The target was an Fe2OG dioxygenase domain-containing protein from Pseudomonadota.

Target sequence: MYLWDPLKDFIAYVLGKSSLYRFADPLGACSINVFVNGGKHGWHFDESEFTVTLMLQQPRHGGSFEYVPRIRGLPNERQIVANVLRGGRDHVLELPFKPGTLLIFGGSLTLHRVTVVTGSLKRLVPVLCYSEQTDQRNSDAVRTLFWGRAKPIRQQTAHD

Starting minibinder sequence: MKVKVKSLTAKLIDKDGKPFELRIIIELFDDGPIIIKIESPELLKLLEKNIEEFLKVLEEIFKAIRKGVKSVEIDGIKIVFYDEEDEQ

Predicted complex (target, then binder):
């Protein structure tokens, strides 16, 4: 995992933070996601404060990253989630995510998924989970400053 | 949609002594993700050929940027970082 320490330091620099702590101690939180034909990850929120992904290999079809930004804690959160789970698209955004792209997002506040992969080319994306605090319960002000509304968050890692 | 864009530029020297450029573009969205793009055809070609070697090179690049190191050599590729003010 040598790459991940220099990457953590670079991300702290980009974010203007003095330190970051890996949310790495469930081993699944710092794994390479491998999606083969038929693989997907349904709509969810992460438990970690923010998530860093690096696109190493893009599948031929599908495997798109879709998200609904910063809805956790809003008065209409439940309505938005229900609509999205029924297939509604009104709040859903997609990012182009090419090989060599790093994506950093507030997965605890942002509903997101990976669409189904089709074809023989696997989707390879390392996923790293970080927080500004070692235990994530003491920093609501910091999380609100950076990610908006802070909430207690259950960690999830990237496999269906 | 509010986007703030930053870039970092480094000049690299390949194993043949030929210079090429690396740009890291950082796009900051107000209410969305941060997107970091690596713009170097040579590194993206390496990623296509050998993921493990790409990750090693990327690690050394990030270490060098963070520490202010001016050069590093990885598998015959010499990477030299220049500040833009230093390359008048």
């Amino acid at each position: 995992m040598y790459l991940w320490d220099p990457l953590k330091d670079f991300i702290a620099y980009v974010l203007g933070k003095s330190s970051l702590y890996r949310f790495a101690d469930p081993l699944g939180a710092c794994s390479i996601n491998v999606f083969v034909n038929g693989g997907k990850h349904g709509w969810h929120f992460d438990e970690s404060e923010f998530t860093v992904t690096l696109m190493l290999q893009q599948p031929r079809h599908g495997g798109s990253f879709e998200y609904v930004p910063r809805i956790r804690g809003l008065p209409n959160e439940r309505q938005i989630v229900a609509n999205v789970l029924r297939g509604g698209r009104d709040h859903v955004l997609e990012l182009p995510f090419k090989p060599g792209t790093l994506l950093i997002f507030g997965g605890s506040l942002t509903l997101h998924r990976v669409t189904v992969v089709t074809g023989s080319l696997k989707r390879l994306v390392p996923v790293l989970c970080y927080s500004e605090q070692t235990d994530q319960r003491n920093s609501d002000a910091v999380r609100t400053l950076f990610w908006g509304r802070a909430k207690p968050i259950r960690q999830q890692t990237a496999h269906d | 949609m509010k986007v703030k864009v930053k870039s970092l530029t480094a000049k690299l020297i390949d194993k043949d002594g030929k210079p090429f450029e690396l740009r890291i573009i950082i796009e900051l969205f107000d209410d969305g993700p941060i997107i970091i793009k690596i713009e170097s055809p040579e590194l993206l070609k390496l990623l296509e050929k050998n993921i493990e070697e790409f990750l090693k090179v990327l690690e050394e690049i990030f270490k060098a940027i963070r520490k202010g190191v001016k050069s590093v050599e990885i598998d015959g590729i010499k990477i030299v970082f220049y500040d833009e003010e230093d390359e008048q």

The structures and binding outcomes described here were all predicted by computation, not measured.

## Design 1: position 63

The first change put arginine in place of Lys63, which lay in the binder's second helix against the target's Pro6. The design was expected to be about as strong a binder as its parent and was set aside. Arginine kept the Pro6 contact, as one long, positively charged side chain might when replacing another.

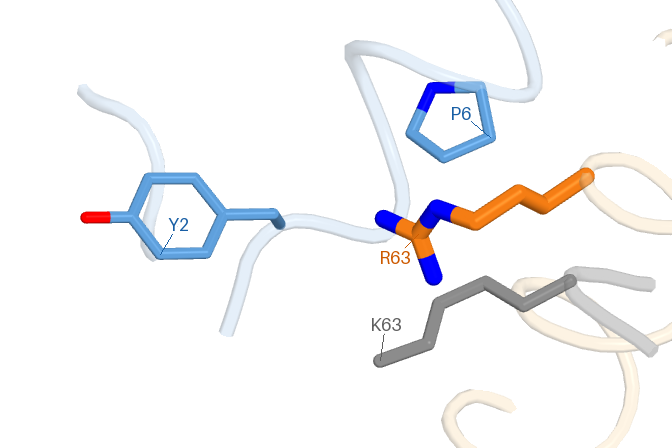
Arginine in place of Lys63 near the target's Tyr2 and Pro6, with the old side chain gray, the new one orange and target residues blue. These views use one predicted model apiece and draw its polar contacts as dashes; only those that persist from model to model count as bonds in the text.

## Design 2: positions 59 and 62

In the same helix, alanine went in place of Glu59, which touched the target's Tyr2 and Leu3, and tyrosine in place of Phe62, which sat against its Pro6, Leu7 and Phe10. A weaker binder was expected, so the parent stayed. The complex could not be modelled reliably, and this pair alone could not show which change mattered.

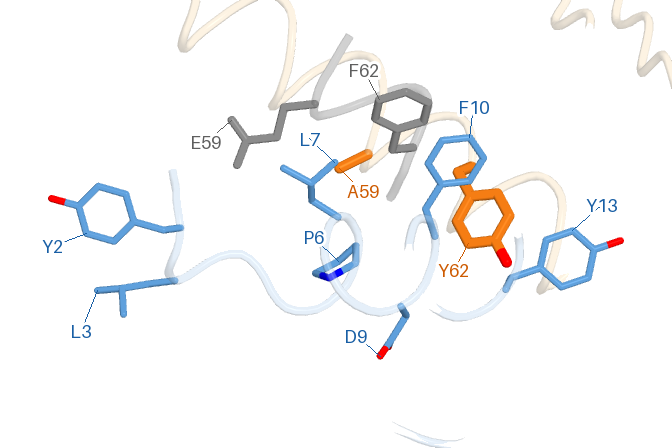
Tyrosine in place of Phe62 and alanine in place of Glu59, with target residues including Tyr2, Leu3, Pro6, Leu7 and Phe10.

## Design 3: positions 58 and 83

Methionine came in place of Leu58, a second-helix residue grazing the target's Leu3 and Leu54, and glutamate in place of Asp83, a loop residue with no consistent target contact. The design was expected to be a weaker binder and was dropped. Its placement was uncertain, leaving no contacts to explain the loss.

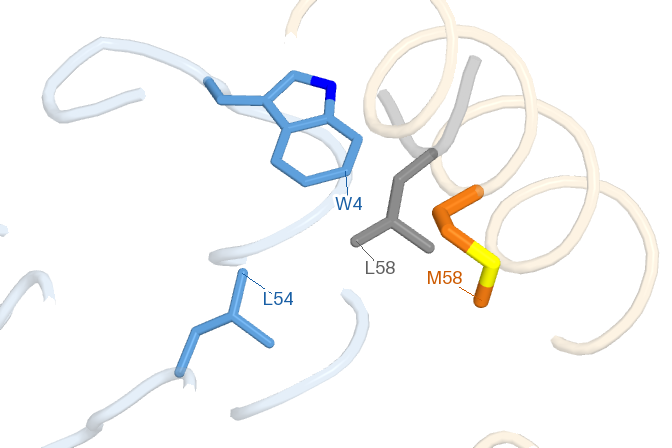
Methionine in place of Leu58, with the target's Trp4 and Leu54.

## Design 4: position 33

Valine went in place of Pro33, which lay in the binder's third strand against the target's Tyr67 and Leu103. This design was expected to be a much stronger binder and became the parent.

Val33 touched the target's Tyr67 and Leu95, while the binder's Asp31 gained a hydrogen bond to Tyr67 and packing against Tyr67 and Pro69. Valine favors strands, whereas proline restricts the backbone and lacks an amide hydrogen. The change probably helped this strand and the preceding loop settle against the target.

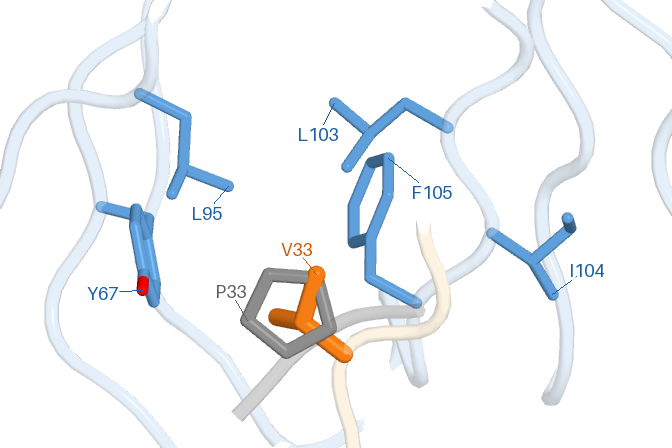
Valine in place of Pro33, with the target's Tyr67, Leu95, Leu103, Ile104 and Phe105.

## Design 5: positions 28 and 62

Arginine in place of Leu28, a second-strand residue without a stable target contact, accompanied tyrosine in place of Phe62, which rested on the target's Pro6, Leu7 and Phe10. The prediction was for a much weaker binder, and neither change was kept. No dependable arrangement emerged, though both changes added polarity and might have disturbed hydrophobic packing.

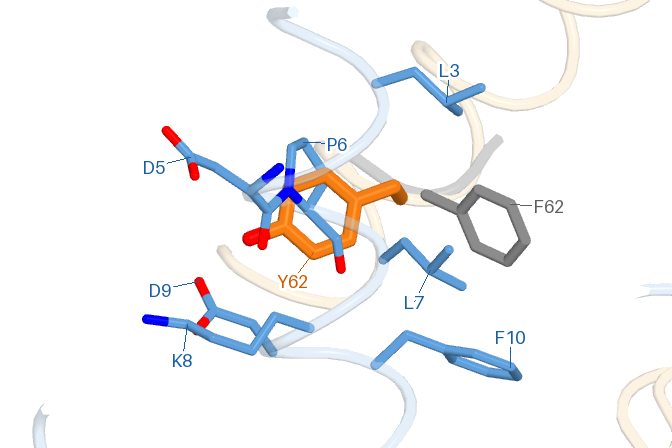
Tyrosine in place of Phe62, overlaid on the parent's pose, with target residues including Leu3, Pro6, Leu7 and Phe10.

## Design 6: positions 38 and 59

Leucine went in place of Ile38, a third-strand residue that touched the target's Gly100 and shared a backbone hydrogen bond with it. Alanine went in place of Glu59, beside the target's Tyr2 and Leu3. The design was expected to be a stronger binder, and both changes were carried forward.

Leu38 preserved the Gly100 contacts, and Ala59 met the target's Leu3 and Pro6. The binder's Lys56 reached the target's Tyr2, while its Arg66 lost a salt bridge to the target's Asp9. Small, helix-favoring alanine may have suited this nonpolar patch better than glutamate, but neither change was tested alone.

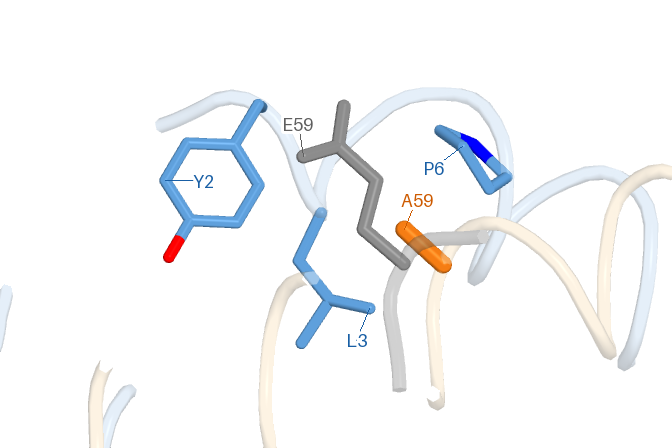
Alanine in place of Glu59, with the target's Tyr2, Leu3 and Pro6.

## Design 7: positions 34 and 62

Methionine came in place of Ile34, which touched the target's Leu15, Ile104 and Phe146 and paired with the Ile104 backbone. Tyrosine came in place of Phe62, now contacting the target's Leu3, Pro6, Leu7 and Phe10. Expected to be a much weaker binder, the design was discarded. It had no trustworthy docking position; losing a branched, strand-favoring residue may have contributed, but that was not isolated.

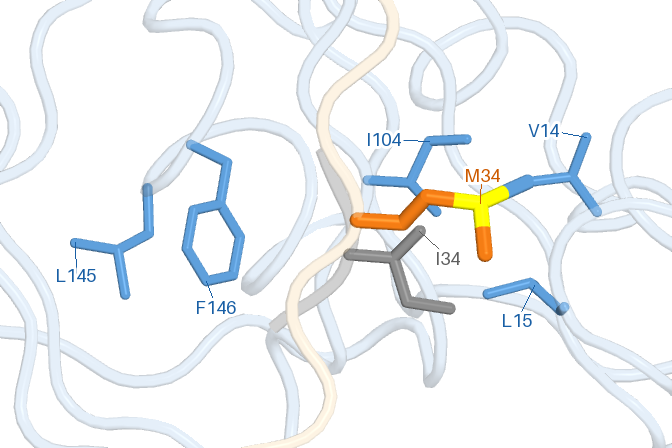
Methionine in place of Ile34, with the target's Val14, Leu15, Ile104, Leu145 and Phe146.

## Design 8: positions 51 and 62

Proline in place of Ile51, which brushed the target's Leu56 and Leu124, was paired with tyrosine in place of Phe62, on the target's Leu3, Pro6, Leu7 and Phe10. The parent stayed, as this was expected to be a much weaker binder.

The binder shifted: Pro51 touched the target's Leu56, and Tyr62 lay against its Pro6, Asp9, Phe10 and Tyr13. The binder's Ile36 lost contact with the target's Ile104. Proline could have distorted the second helix, and tyrosine could have displaced it.

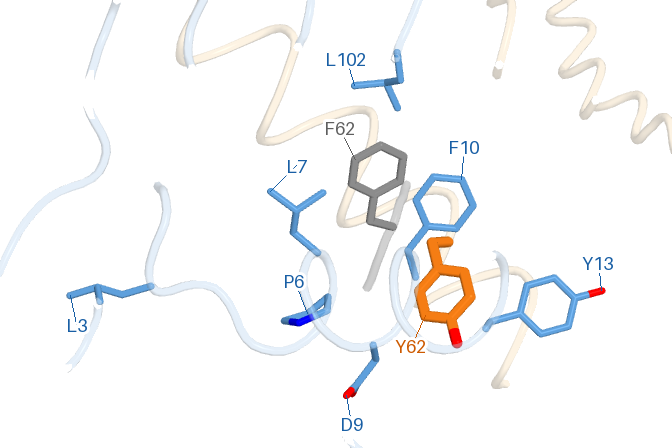
Tyrosine in place of Phe62, with target residues including Pro6, Asp9, Phe10 and Tyr13.

## Design 9: positions 35 and 54

Leucine went in place of Ile35, a third-strand residue on the target's Leu95, and tyrosine in place of Phe54, a second-helix residue on the target's Leu56. A stronger binder was expected, and this became the parent.

Leu35 reached both Leu95 and Leu103 of the target, Tyr54 retained the Leu56 contact, and the binder's Leu44 gained contact with the target's Pro99. Leucine's different branching may have fitted the hydrophobic strand surface better, although the gain belonged to the pair.

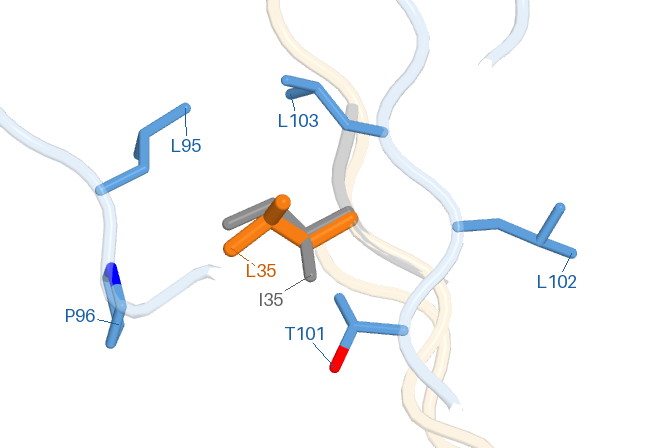
Leucine in place of Ile35, with target residues including Leu95, Thr101 and Leu103.

## Design 10: position 47

Alanine came in place of Leu47, which extended from the binder's first helix to the target's Leu56. The design was expected to be a weaker binder, so leucine stayed. Ala47 made no lasting target contact, presumably because it was too short. The binder's Ile51 picked up the target's Leu56, apparently without making up the loss.

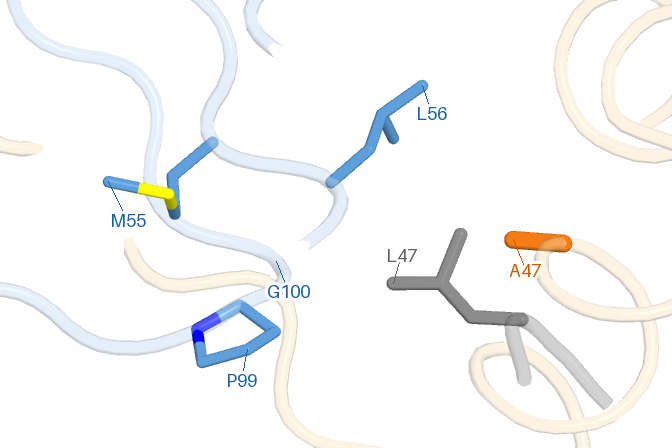
Alanine in place of Leu47, with the target's Met55, Leu56, Pro99 and Gly100.

## Design 11: positions 29 and 62

Arginine went in place of Phe29, a second-strand residue with no regular target contact, and tyrosine in place of Phe62, against the target's Leu3, Pro6, Leu7 and Phe10. The pair was expected to give a much weaker binder and was not kept.

The binder moved, with Arg29 skimming the target's Tyr67 and Leu95, and Tyr62 meeting its Phe10 and Tyr13. The backbone hydrogen bond from the binder's Leu38 to the target's Gly100 disappeared, suggesting disturbed strand pairing.

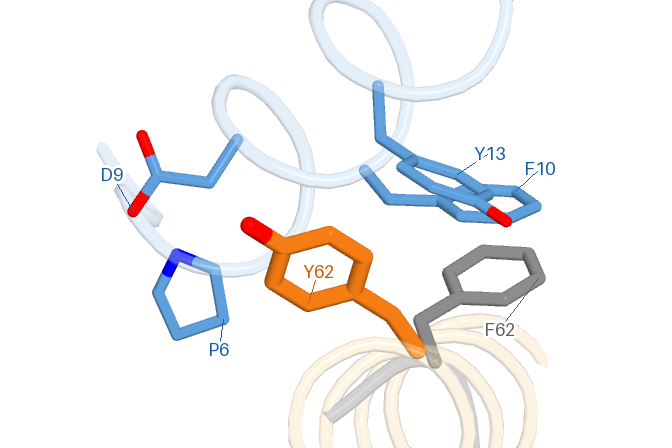
Tyrosine in place of Phe62, with the parent overlaid on the new pose and the target's Pro6, Asp9, Phe10 and Tyr13.

## Design 12: position 62

The sole change was tyrosine in place of Phe62, whose ring contacted the target's Leu3, Pro6, Leu7 and Phe10. This was expected to be a much weaker binder, and phenylalanine stayed.

Tyr62 kept only Leu7 and Phe10. The binder also lost hydrogen bonds from Asp31 to the target's Arg70 and from Leu38 to its Gly100. The added hydroxyl probably fitted poorly in this hydrophobic site, where burial would cost it its bonds to water. Tyrosine could thus account for the earlier losses involving it, leaving its companion changes hard to judge.

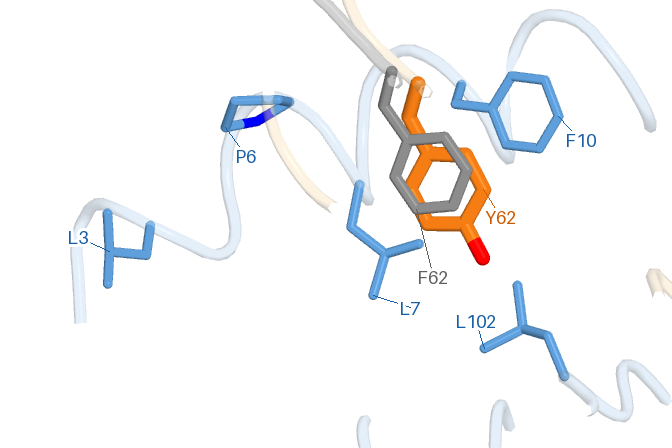
Tyrosine in place of Phe62, with the target's Leu3, Pro6, Leu7, Phe10 and Leu102.

## Design 13: position 44

Histidine went in place of Leu44, a first-helix residue touching the target's Pro99. The design was expected to be a binder of similar strength, and the parent was retained. His44 made no consistent target contact, suggesting that the Pro99 contact contributed little.

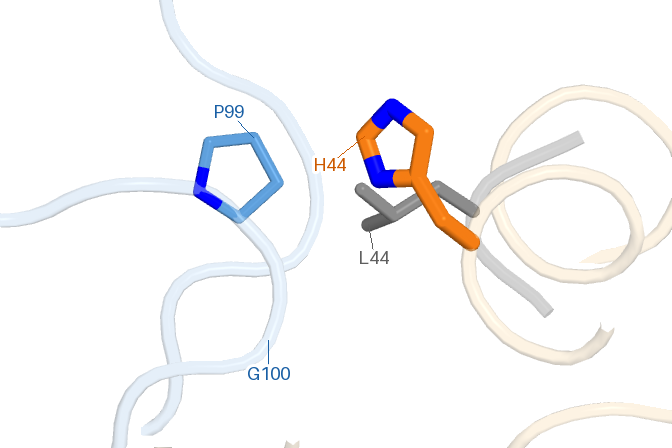
Histidine in place of Leu44, with the target's Pro99 and Gly100.

## Design 14: positions 29 and 56

The binder received arginine in place of Phe29, which had no persistent target contact, and leucine in place of Lys56, which touched the target's Tyr2. Expected to be neither a stronger nor a weaker binder, it did not replace the parent.

Arg29 hydrogen-bonded to the target's Tyr67, and the binder's Leu56 kept the Tyr2 contact. The new bond may have merely replaced bonds to water. Arginine's apparent tolerance here pointed again to Tyr62 in design 11.

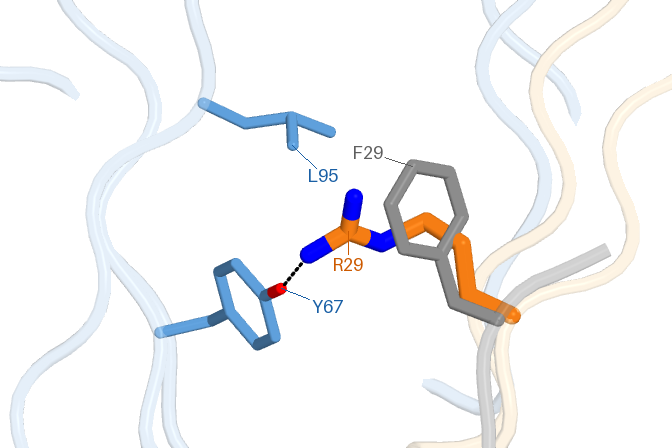
Arginine in place of Phe29, with the target's Tyr67 and Leu95.

## Design 15: positions 47 and 62

Serine came in place of Leu47, on the target's Leu56, and aspartate in place of Phe62, on its Leu3, Pro6, Leu7 and Phe10. A much weaker binder was expected, and the parent stayed. No reliable complex was obtained. Both changes put small polar groups where large hydrophobic ones had packed, probably costing contact at both sites.

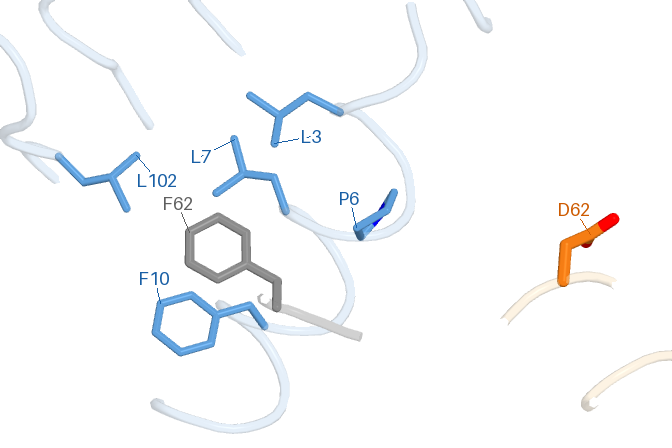
Aspartate in place of Phe62, overlaid on the parent's pose, with the target's Leu3, Pro6, Leu7, Phe10 and Leu102.

## What the predictions favor

The best overall was design 9, expected to be a much stronger binder than the starting sequence. It carried Val33, Leu35, Leu38, Tyr54 and Ala59.

Final sequence: MKVKVKSLTAKLIDKDGKPFELRIIIELFDDGVILIKLESPELLKLLEKNIEEYLKVLAEIFKAIRKGVKSVEIDGIKIVFYDEEDEQ

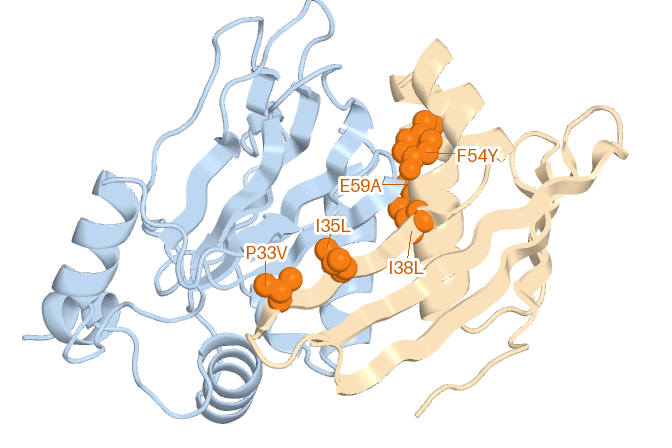
The final complex, with the target pale blue, the binder pale orange and side chains differing from the start as orange spheres.

The predictions favored a hydrophobic binder strand, with Ile34, Ile36 and Leu38 forming backbone hydrogen bonds to the target's Ile104, Leu102 and Gly100. Valine at 33 gave the clearest gain, with the neighboring Asp31 engaging the target's Tyr67 and Arg70. Leucines at 35 and 38 were favored, each as part of a pair of changes.

On the binder's helices, the models favored phenylalanine at 62 against the target's Leu3, Pro6, Leu7 and Phe10, with alanine at 59 nearby, and leucine at 47 and an aromatic ring at 54 against the target's Leu56. Binder positions 29, 44, 56 and 63 tolerated the changes tried. The predictions argued against proline at 33, a short side chain at 47 and, most consistently, a polar group at 62, even a single hydroxyl.